The target is a DUF2634 domain-containing protein, or possibly one domain of it. Its binding site spans strands and loops, where many acidic side chains lie among hydrophobic and basic ones.

Target sequence: MTYELLTATHDLKAGDRISLKVEANGEQRDGFITEFEDAGFWIRFDDDIENEDFIDYRDNLLVALISRPIDVATTYPELAPYERLTKELQYRVYQGFTVESVEASADQIDVHIKLIEDGQTYTQTIRSSFDQDTEHVRYI

The binder is a nanobody of 116 residues, starting as: QLQLVESGGGLVQAGGSLRLSCTASGSYYRIGWFRQGPGKEREFVAYIYADDGSTYYADSVKGRFTISRDNAKNTLYLQMNSLKSEDTAVYYCAATGDGPLAPTVWGKGTRVTVSS

The two are predicted to dock like this:
Amino acid sequence: MTYELLTATHDLKAGDRISLKVEANGEQRDGFITEFEDAGFWIRFDDDIENEDFIDYRDNLLVALISRPIDVATTYPELAPYERLTKELQYRVYQGFTVESVEASADQIDVHIKLIEDGQTYTQTIRSSFDQDTEHVRYI
Amino acid sequence: QLQLVESGGGLVQAGGSLRLSCTASGSYYRIGWFRQGPGKEREFVAYIYADDGSTYYADSVKGRFTISRDNAKNTLYLQMNSLKSEDTAVYYCAATGDGPLAPTVWGKGTRVTVSS
């Protein structure tokens, strides 16, 4: 991972998983960004997930991007008819799930997602289908 | 075990003034004010660094609010002038103890209501 000086012009987005350091050979603290403000951003650290902390651009921290949640609507244009699935999947990606596969059939679409946490792998499948004009989303 | 206690909130007319106080029970790296309006996300207002006294303000409060402190009393102040209805919020004192990556310590908040 390459650490850079954190500035307000950094290309970071809500949901990004980042690593922060006070100095180059110091200990790192990792988490994901929840919300931006002009002076900095809010983060939930992996070691204190119940709380939000504020990171100020003036603190001269070093930052590395660990991973970026994909923009589901842009990355999977085939999901355009499935508005509820798209929103639900975006929330899961924001929480750290990765998309393993997207499988379309005649009347439904399945999205297989995965989360790795504490050495364990959690998988889910989100299925979307239409009943007339109503989209139904369920986990299987 | 840093603790923060705010005071000074209340009801004030638009265009009026109010001063908030926050007493800290220990040392900190940075201390300041955040606020949360009704139905809104929490936002930065102002803070001050312990080491050099440098200050920062959100654009929405620049020229109207002044952050300051009395080191002998370990007390932080927020002087709020020219108050607007959009300044209505719960104001939180917040500090980081052992440096910029230490967990943020939050006060319980003090309510400010600006009536028109």
């Amino acid at each position: 991972m390459t650490y850079e000086l954190l500035t307000a012009t950094h290309d970071l987005k809500a949901g990004d998983r980042i690593s922060l350091k006070v100095e180059a050979n110091g200990e790192q603290r990792d988490g994901f960004i929840t919300e931006f403000e002009d002076a900095g951003f809010w983060i939930r650290f992996d070691d204190d997930i119940e709380n939000e902390d504020f990171i100020d651009y003036r603190d001269n921290l070093l930052v590395a991007l660990i991973s970026r949640p994909i923009d589901v609507a842009t990355t999977y244009p085939e999901l355009a008819p499935y508005e509820r699935l798209t929103k639900e999947l975006q929330y899961r990606v924001y929480q750290g799930f990765t998309v393993e596969s997207v499988e379309a059939s005649a009347d439904q679409i399945d999205v297989h997602i995965k989360l790795i946490e504490d050495g364990q792998t959690y998988t889910q499948t989100i299925r979307s289908s239409f009943d007339q004009d109503t989209e139904h989303v369920r986990y299987i | 075990q840093l603790q923060l206690v705010e005071s000074g909130g209340g009801l004030v007319q638009a265009g009026g003034s109010l001063r908030l106080s926050c007493t800290a029970s220990g040392s900190y790296y940075r201390i300041g004010w955040f606020r949360q309006g009704p139905g809104k996300e929490r936002e930065f207002v102002a803070y001050i660094y312990a080491d050099d006294g440098s200050t920062y303000y959100a654009d929405s409060v620049k020229g109207r609010f002044t952050i300051s402190r009395d080191n002998a009393k370990n007390t932080l102040y927020l002087q709020m002038n020219s108050l607007k209805s959009e300044d209505t919020a719960v104001y939180y004192c917040a500090a980081t103890g052992d440096g910029p990556l230490a967990p943020t310590v939050w006060g319980k908040g003090t309510r400010v209501t600006v009536s028109s």

Both chains are numbered sequentially, without an antibody numbering scheme. All structures and binding changes here are computed, and none has been checked by experiment. Each round edits the working design, meaning the best so far, and is compared with it.

The first round changes Y to R at position 29 and S to N at position 54. Binder Y29 hydrogen-bonds to target D59, while S54 has no steady contact. Should this variant be expected to gain binding?

No, it is predicted to lose binding, and both edits are discarded. Arginine might seem to suit an aspartate, but no reliable bound structure emerges to explain the loss.

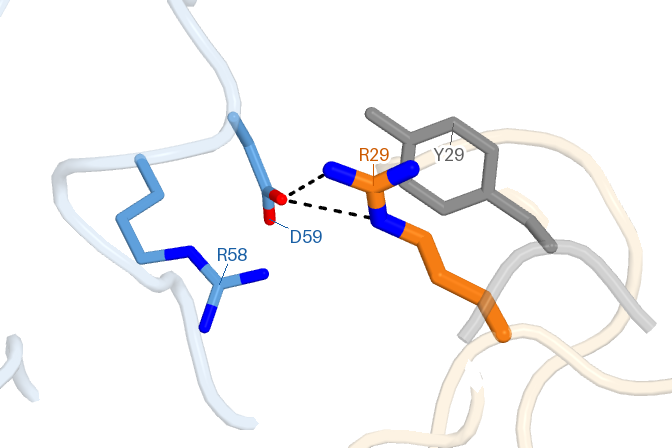
Y to R at position 29 near target R58 and D59, with the old side chain gray, the new one orange and target residues blue. Throughout, dashed lines are the polar contacts of just the one model drawn; only those that persist from model to model count as bonds in the text.

The next round changes Y to N at position 47 and P to R at position 103. Binder Y47 rests against target D56 and hydrogen-bonds to it; P103 only grazes target R29, D48 and D53. Would dropping this pair mean missing a better binder?

Yes, predicted binding improves, and both edits enter the working design. N47 hydrogen-bonds to target D56 and R58, and R103 forms a salt bridge with target D48. Either polar match could account for the gain.

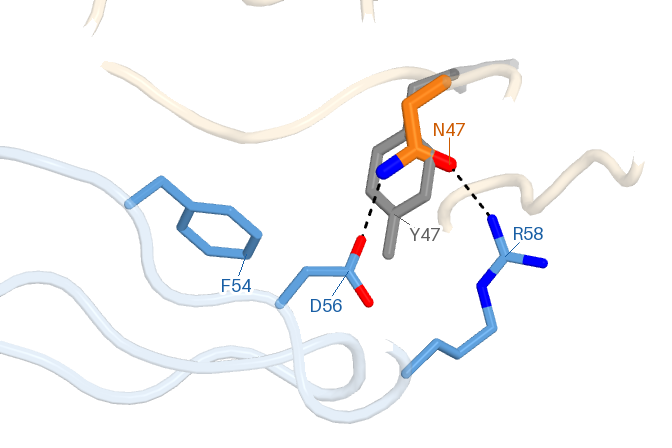
Y to N at position 47, with target F54, D56 and R58.

Now take Y to M at position 29 and L to E at position 101. Binder Y29 just brushes target D59, while L101 nestles against target L20, K21, V22 and L61 and makes a backbone hydrogen bond to target R29. Would you expect these edits to destabilise the complex?

Yes, severely, by the prediction, so neither is kept. The variant cannot be placed with confidence. A charge in a largely hydrophobic pocket is a plausible cause, though position 29 may contribute.

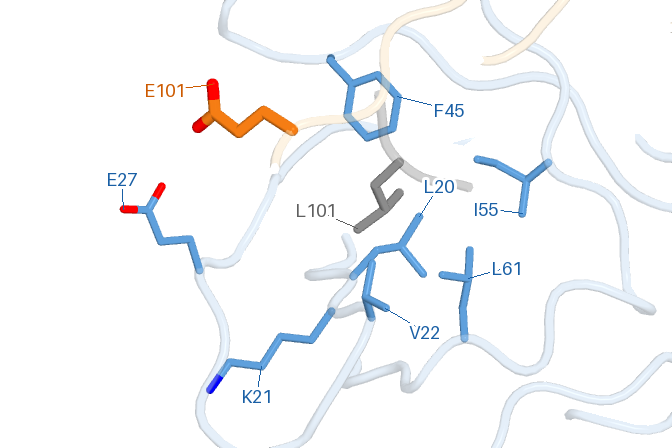
L to E at position 101, overlaid on the earlier pose, with target L20, K21, V22 and L61.

Another round changes Y to K at position 29 and Y to N at position 49. Binder Y29 has little contact with target D59, whereas Y49 hydrogen-bonds to it and lies against both it and target R58. Does the pair strengthen, weaken or preserve binding?

It weakens binding greatly, by this estimate, and is set aside. No dependable pose is found; perhaps asparagine is too short to replace the ring and hydroxyl of Y49.

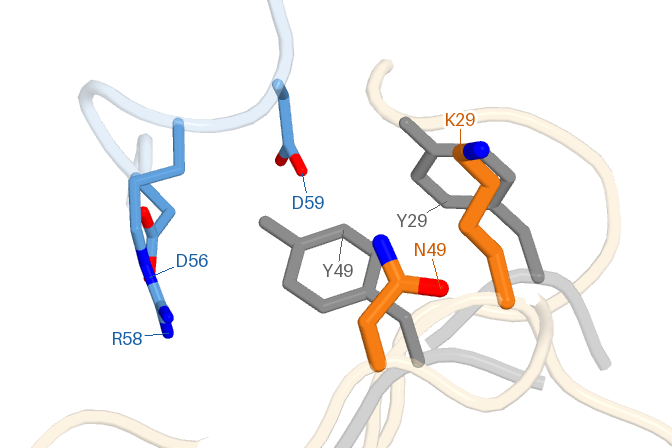
Y to N at position 49 and Y to K at position 29, with target D56, R58 and D59.

Consider N to Y at position 47 with P to G at position 100. Binder N47 hydrogen-bonds to target D56 and R58, and P100 sits against target V22, D59 and L61. Should you prioritise making this variant?

No, predicted binding falls, and the working design stands. The bound arrangement is uncertain. Glycine may loosen the loop, or the returning tyrosine may forfeit asparagine's bond to target R58.

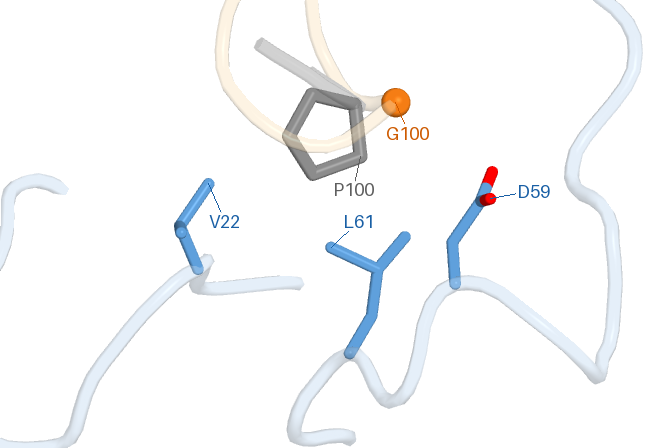
P to G at position 100, with target V22, D59 and L61.

A single edit follows, P to R at position 100, replacing the same proline beside target V22, D59 and L61. Should it count as a gain of binding?

No, computed binding is about the same, so proline stays. R100 keeps the contact with target V22 and hydrogen-bonds to the backbone of target D59 and N60, while binder Y29 and R30 also gain contacts. These additions may merely offset the loss of proline's rigidity and packing.

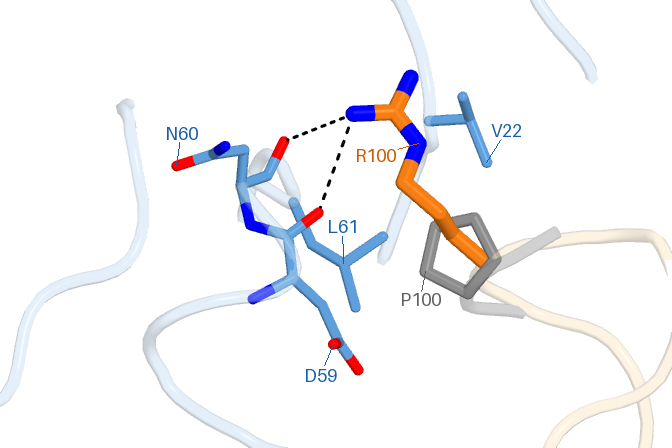
P to R at position 100, with target V22, D59, N60 and L61.

Next is L to M at position 101, where the binder's leucine meets target L20, K21, V22 and L61. If you left this edit out, would you overlook a better binder?

No, leave it out: predicted binding declines sharply, with no convincing pose. Methionine is also hydrophobic, so this lone edit suggests that the pocket needs leucine's branched shape as well.

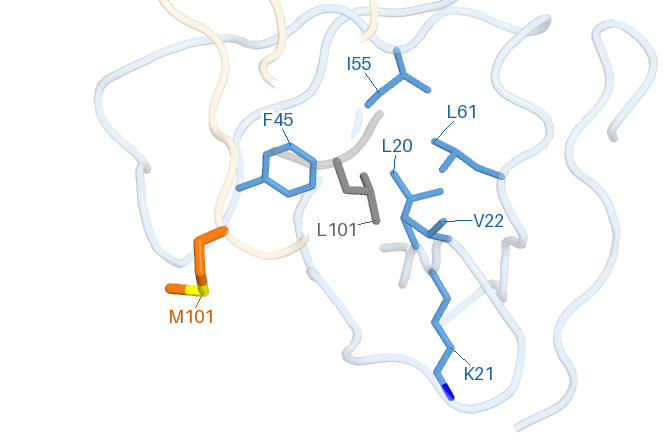
L to M at position 101, overlaid on the earlier pose, with target L20, K21, V22 and L61.

The following round changes N to G at position 47 and Y to F at position 49. Binder N47 hydrogen-bonds to target D56 and R58; Y49 leans on target R58 and D59 and hydrogen-bonds to the latter. Is the complex likely to become less stable?

Yes, much less stable in the prediction, and the edits are dropped. Both remove side-chain hydrogen-bonding groups, which probably matters on this charged patch, although there is no trustworthy structure to confirm it.

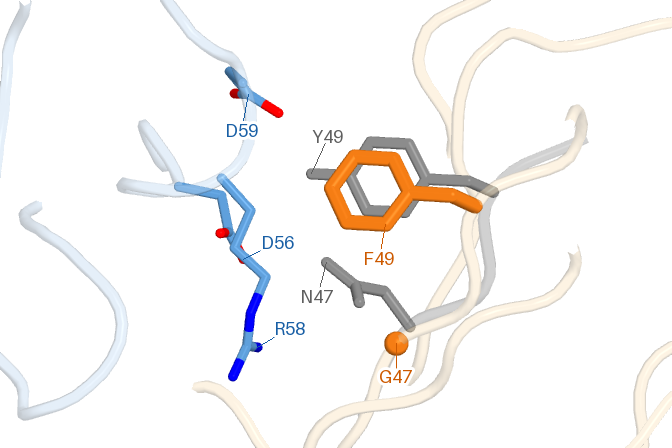
Y to F at position 49 and N to G at position 47, with target D56, R58 and D59.

Now come L to N at position 101 and T to N at position 104. Binder L101 occupies its hydrophobic pocket, and T104 hydrogen-bonds to target D53. What is your best estimate: stronger, weaker or unchanged binding?

Far weaker, as computed, so neither edit carries forward. The binder finds no clear placement. A small polar amide is probably a poor substitute for leucine, though the effect of position 104 cannot be separated.

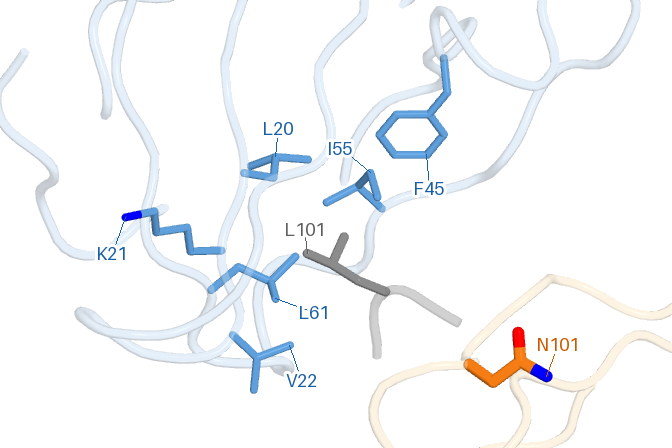
L to N at position 101, overlaid on the earlier pose, with target L20, K21, V22 and L61.

Take Y to K at position 29 with Y to Q at position 49. Binder Y29 skims target D59, while Y49 contacts target R58 and hydrogen-bonds to target D59. Does this variant deserve priority?

No, predicted binding falls steeply, the pose is unresolved, and the tyrosines remain. Glutamine reaches further than asparagine but also lacks a ring. Since both come alongside lysine at position 29, the blame cannot be pinned on position 49.

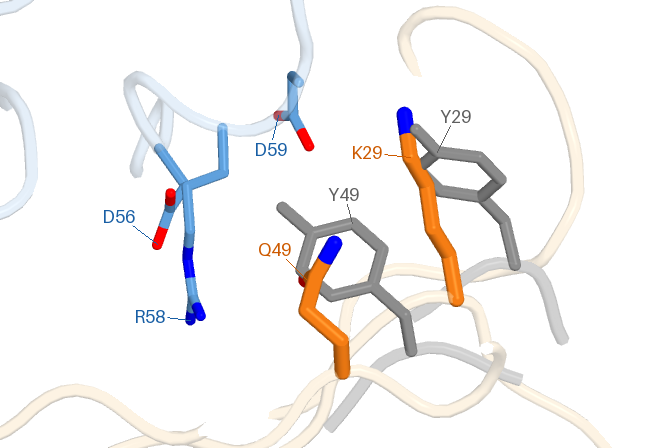
Y to Q at position 49 and Y to K at position 29, with target D56, R58 and D59.

The next round changes only T to K at position 104, where the binder's threonine hydrogen-bonds to target D53. Is this a gain-of-binding variant?

Yes, it is predicted to gain binding and becomes the working design. K104 lies along target D53 and F54, forms a salt bridge and a backbone hydrogen bond with D53, and hydrogen-bonds to the backbone of F54. Lysine's reach and charge likely suit this acidic spot, even though binder R103 now sits near the similarly charged target R29.

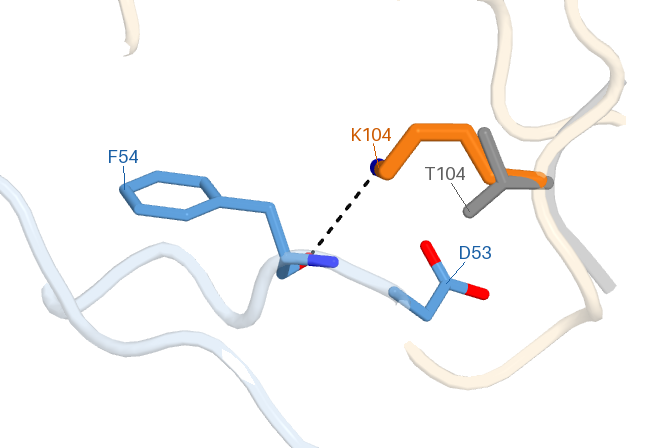
T to K at position 104, with target D53 and F54.

Consider T to R at position 55 and Y to D at position 56. Binder T55 makes a backbone hydrogen bond to target R58, and Y56 rests on target A39 and R58. Would skipping this pair cost you a better binder?

No, skip it: modelled binding is much poorer, without a reliable pose. Aspartate gives up the ring and may be repelled by nearby acids, while arginine may be repelled by target R58.

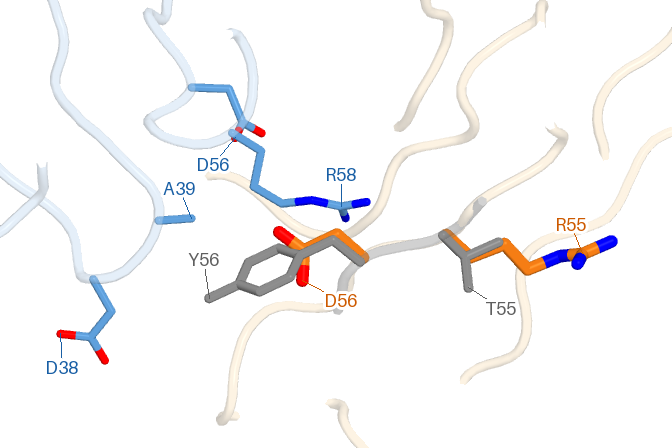
Y to D at position 56 and T to R at position 55, with target D38, A39, D56 and R58.

Another round changes T to K at position 96 and R to H at position 103. Binder T96 has no lasting contact; R103 forms salt bridges with target D47 and D48 but lies near the positive target R29. Would you expect destabilisation?

No, the complex is predicted to be stabilised, and both edits are adopted. K96 forms a salt bridge with target D53, despite approaching target R29, and H103 touches and hydrogen-bonds to target R29 and D48. Binder K104 loses its salt bridge and its packing against target F54, while an unfavourable pairing of binder E41 with target E52 disappears. The charges may be better arranged overall, but neither edit earns sole credit.

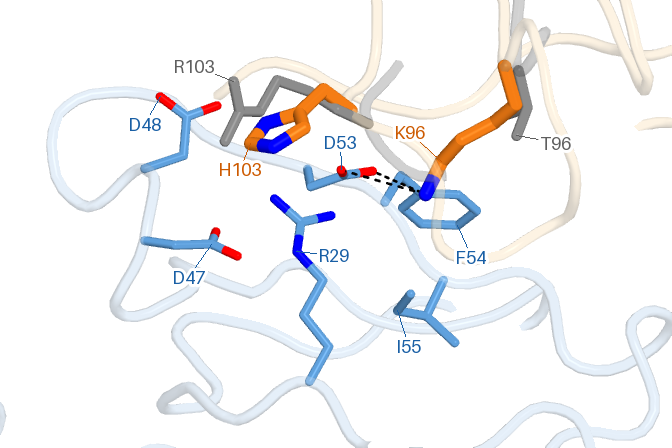
R to H at position 103 and T to K at position 96, with target R29, D47, D48 and D53.

Next come Y to N at position 49 and L to Y at position 101. Binder Y49 hydrogen-bonds to target D59, and L101 sits among target L20, K21, V22 and L61. Is binding strengthened, weakened or preserved?

Greatly weakened, by the prediction, so both edits are rejected. No credible pose emerges. Tyrosine may be too bulky for the pocket, and asparagine may fall short of target D59.

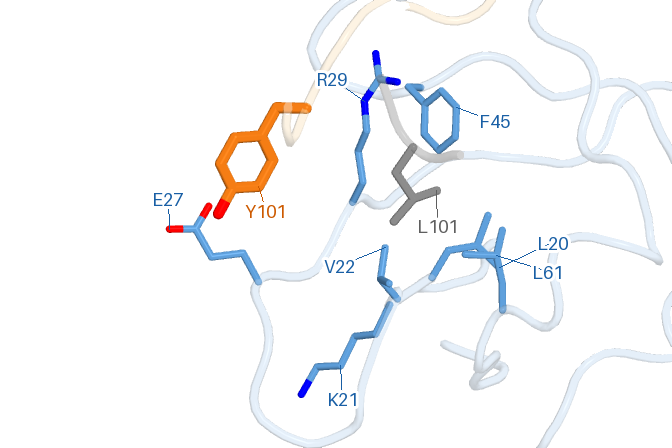
L to Y at position 101, overlaid on the earlier pose, with target L20, K21, V22 and L61.

Now combine G to E at position 99, P to R at position 100, H to R at position 103 and K to T at position 104. Binder G99 has no steady partner. P100 meets target V22, D59 and L61, H103 meets target R29 and D48, and K104 meets target D53. Should you prioritise this combination?

Yes, predicted binding rises, and all four edits are kept. R100 touches target V22 and hydrogen-bonds to the backbone of target D59 and N60. R103 forms a salt bridge with target D48, T104 hydrogen-bonds to target D53, and E99 has no steady contact. Binder K96 no longer crowds target R29, and its pairing with target D53 may make lysine at position 104 unnecessary. The contacts do not reveal which edit matters most.

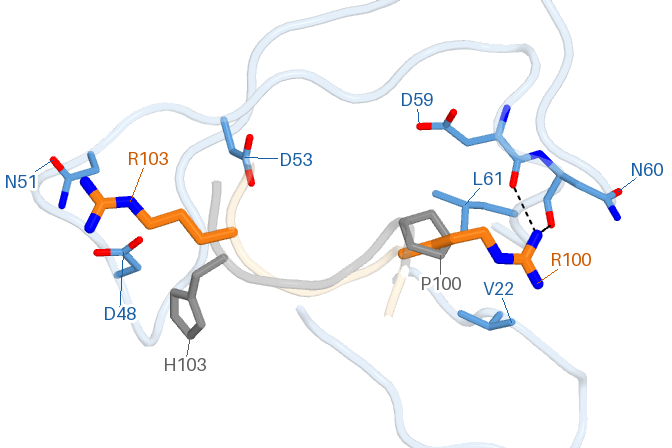
P to R at position 100 and H to R at position 103, with target V22, D48, D59 and N60.

This working design is the best overall, predicted to bind far better than the start, with moderate confidence in its modelled interface. It differs from the start by carrying N47, K96, E99, R100 and R103.

Final sequence: QLQLVESGGGLVQAGGSLRLSCTASGSYYRIGWFRQGPGKEREFVANIYADDGSTYYADSVKGRFTISRDNAKNTLYLQMNSLKSEDTAVYYCAAKGDERLARTVWGKGTRVTVSS

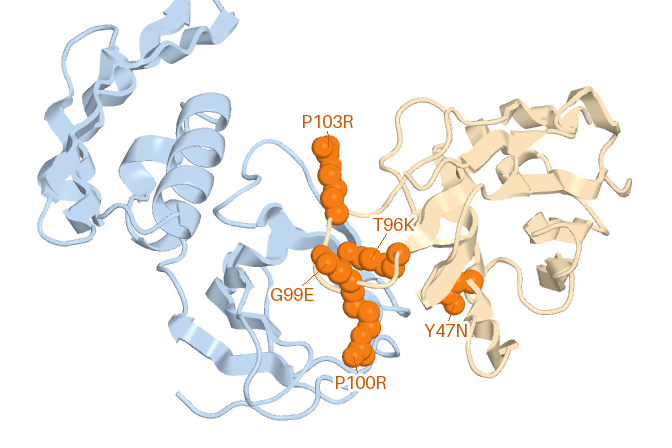
The whole final complex, with the target pale blue, the binder pale orange and the side chains that differ from the start as orange spheres.

For this target, the predictions favour leucine at binder position 101, in the pocket of target L20, K21, V22 and L61. Along target D56, R58 and D59, they favour a compact amide at position 47 and tyrosines at 29, 49 and 56, though none is tested alone. Positive side chains seem to suit target D53, reached from position 96 or 104, while arginine or histidine at 103 can engage target D48. Position 100 accepts proline or arginine. The unedited binder residues F34, F44 and W106 supply aromatic packing around target W42 and F54, and binder R30 pairs with target D59. The predictions argue against replacing L101, even with methionine, and against stripping rings or hydrogen-bonding groups from the face that meets target D56, R58 and D59.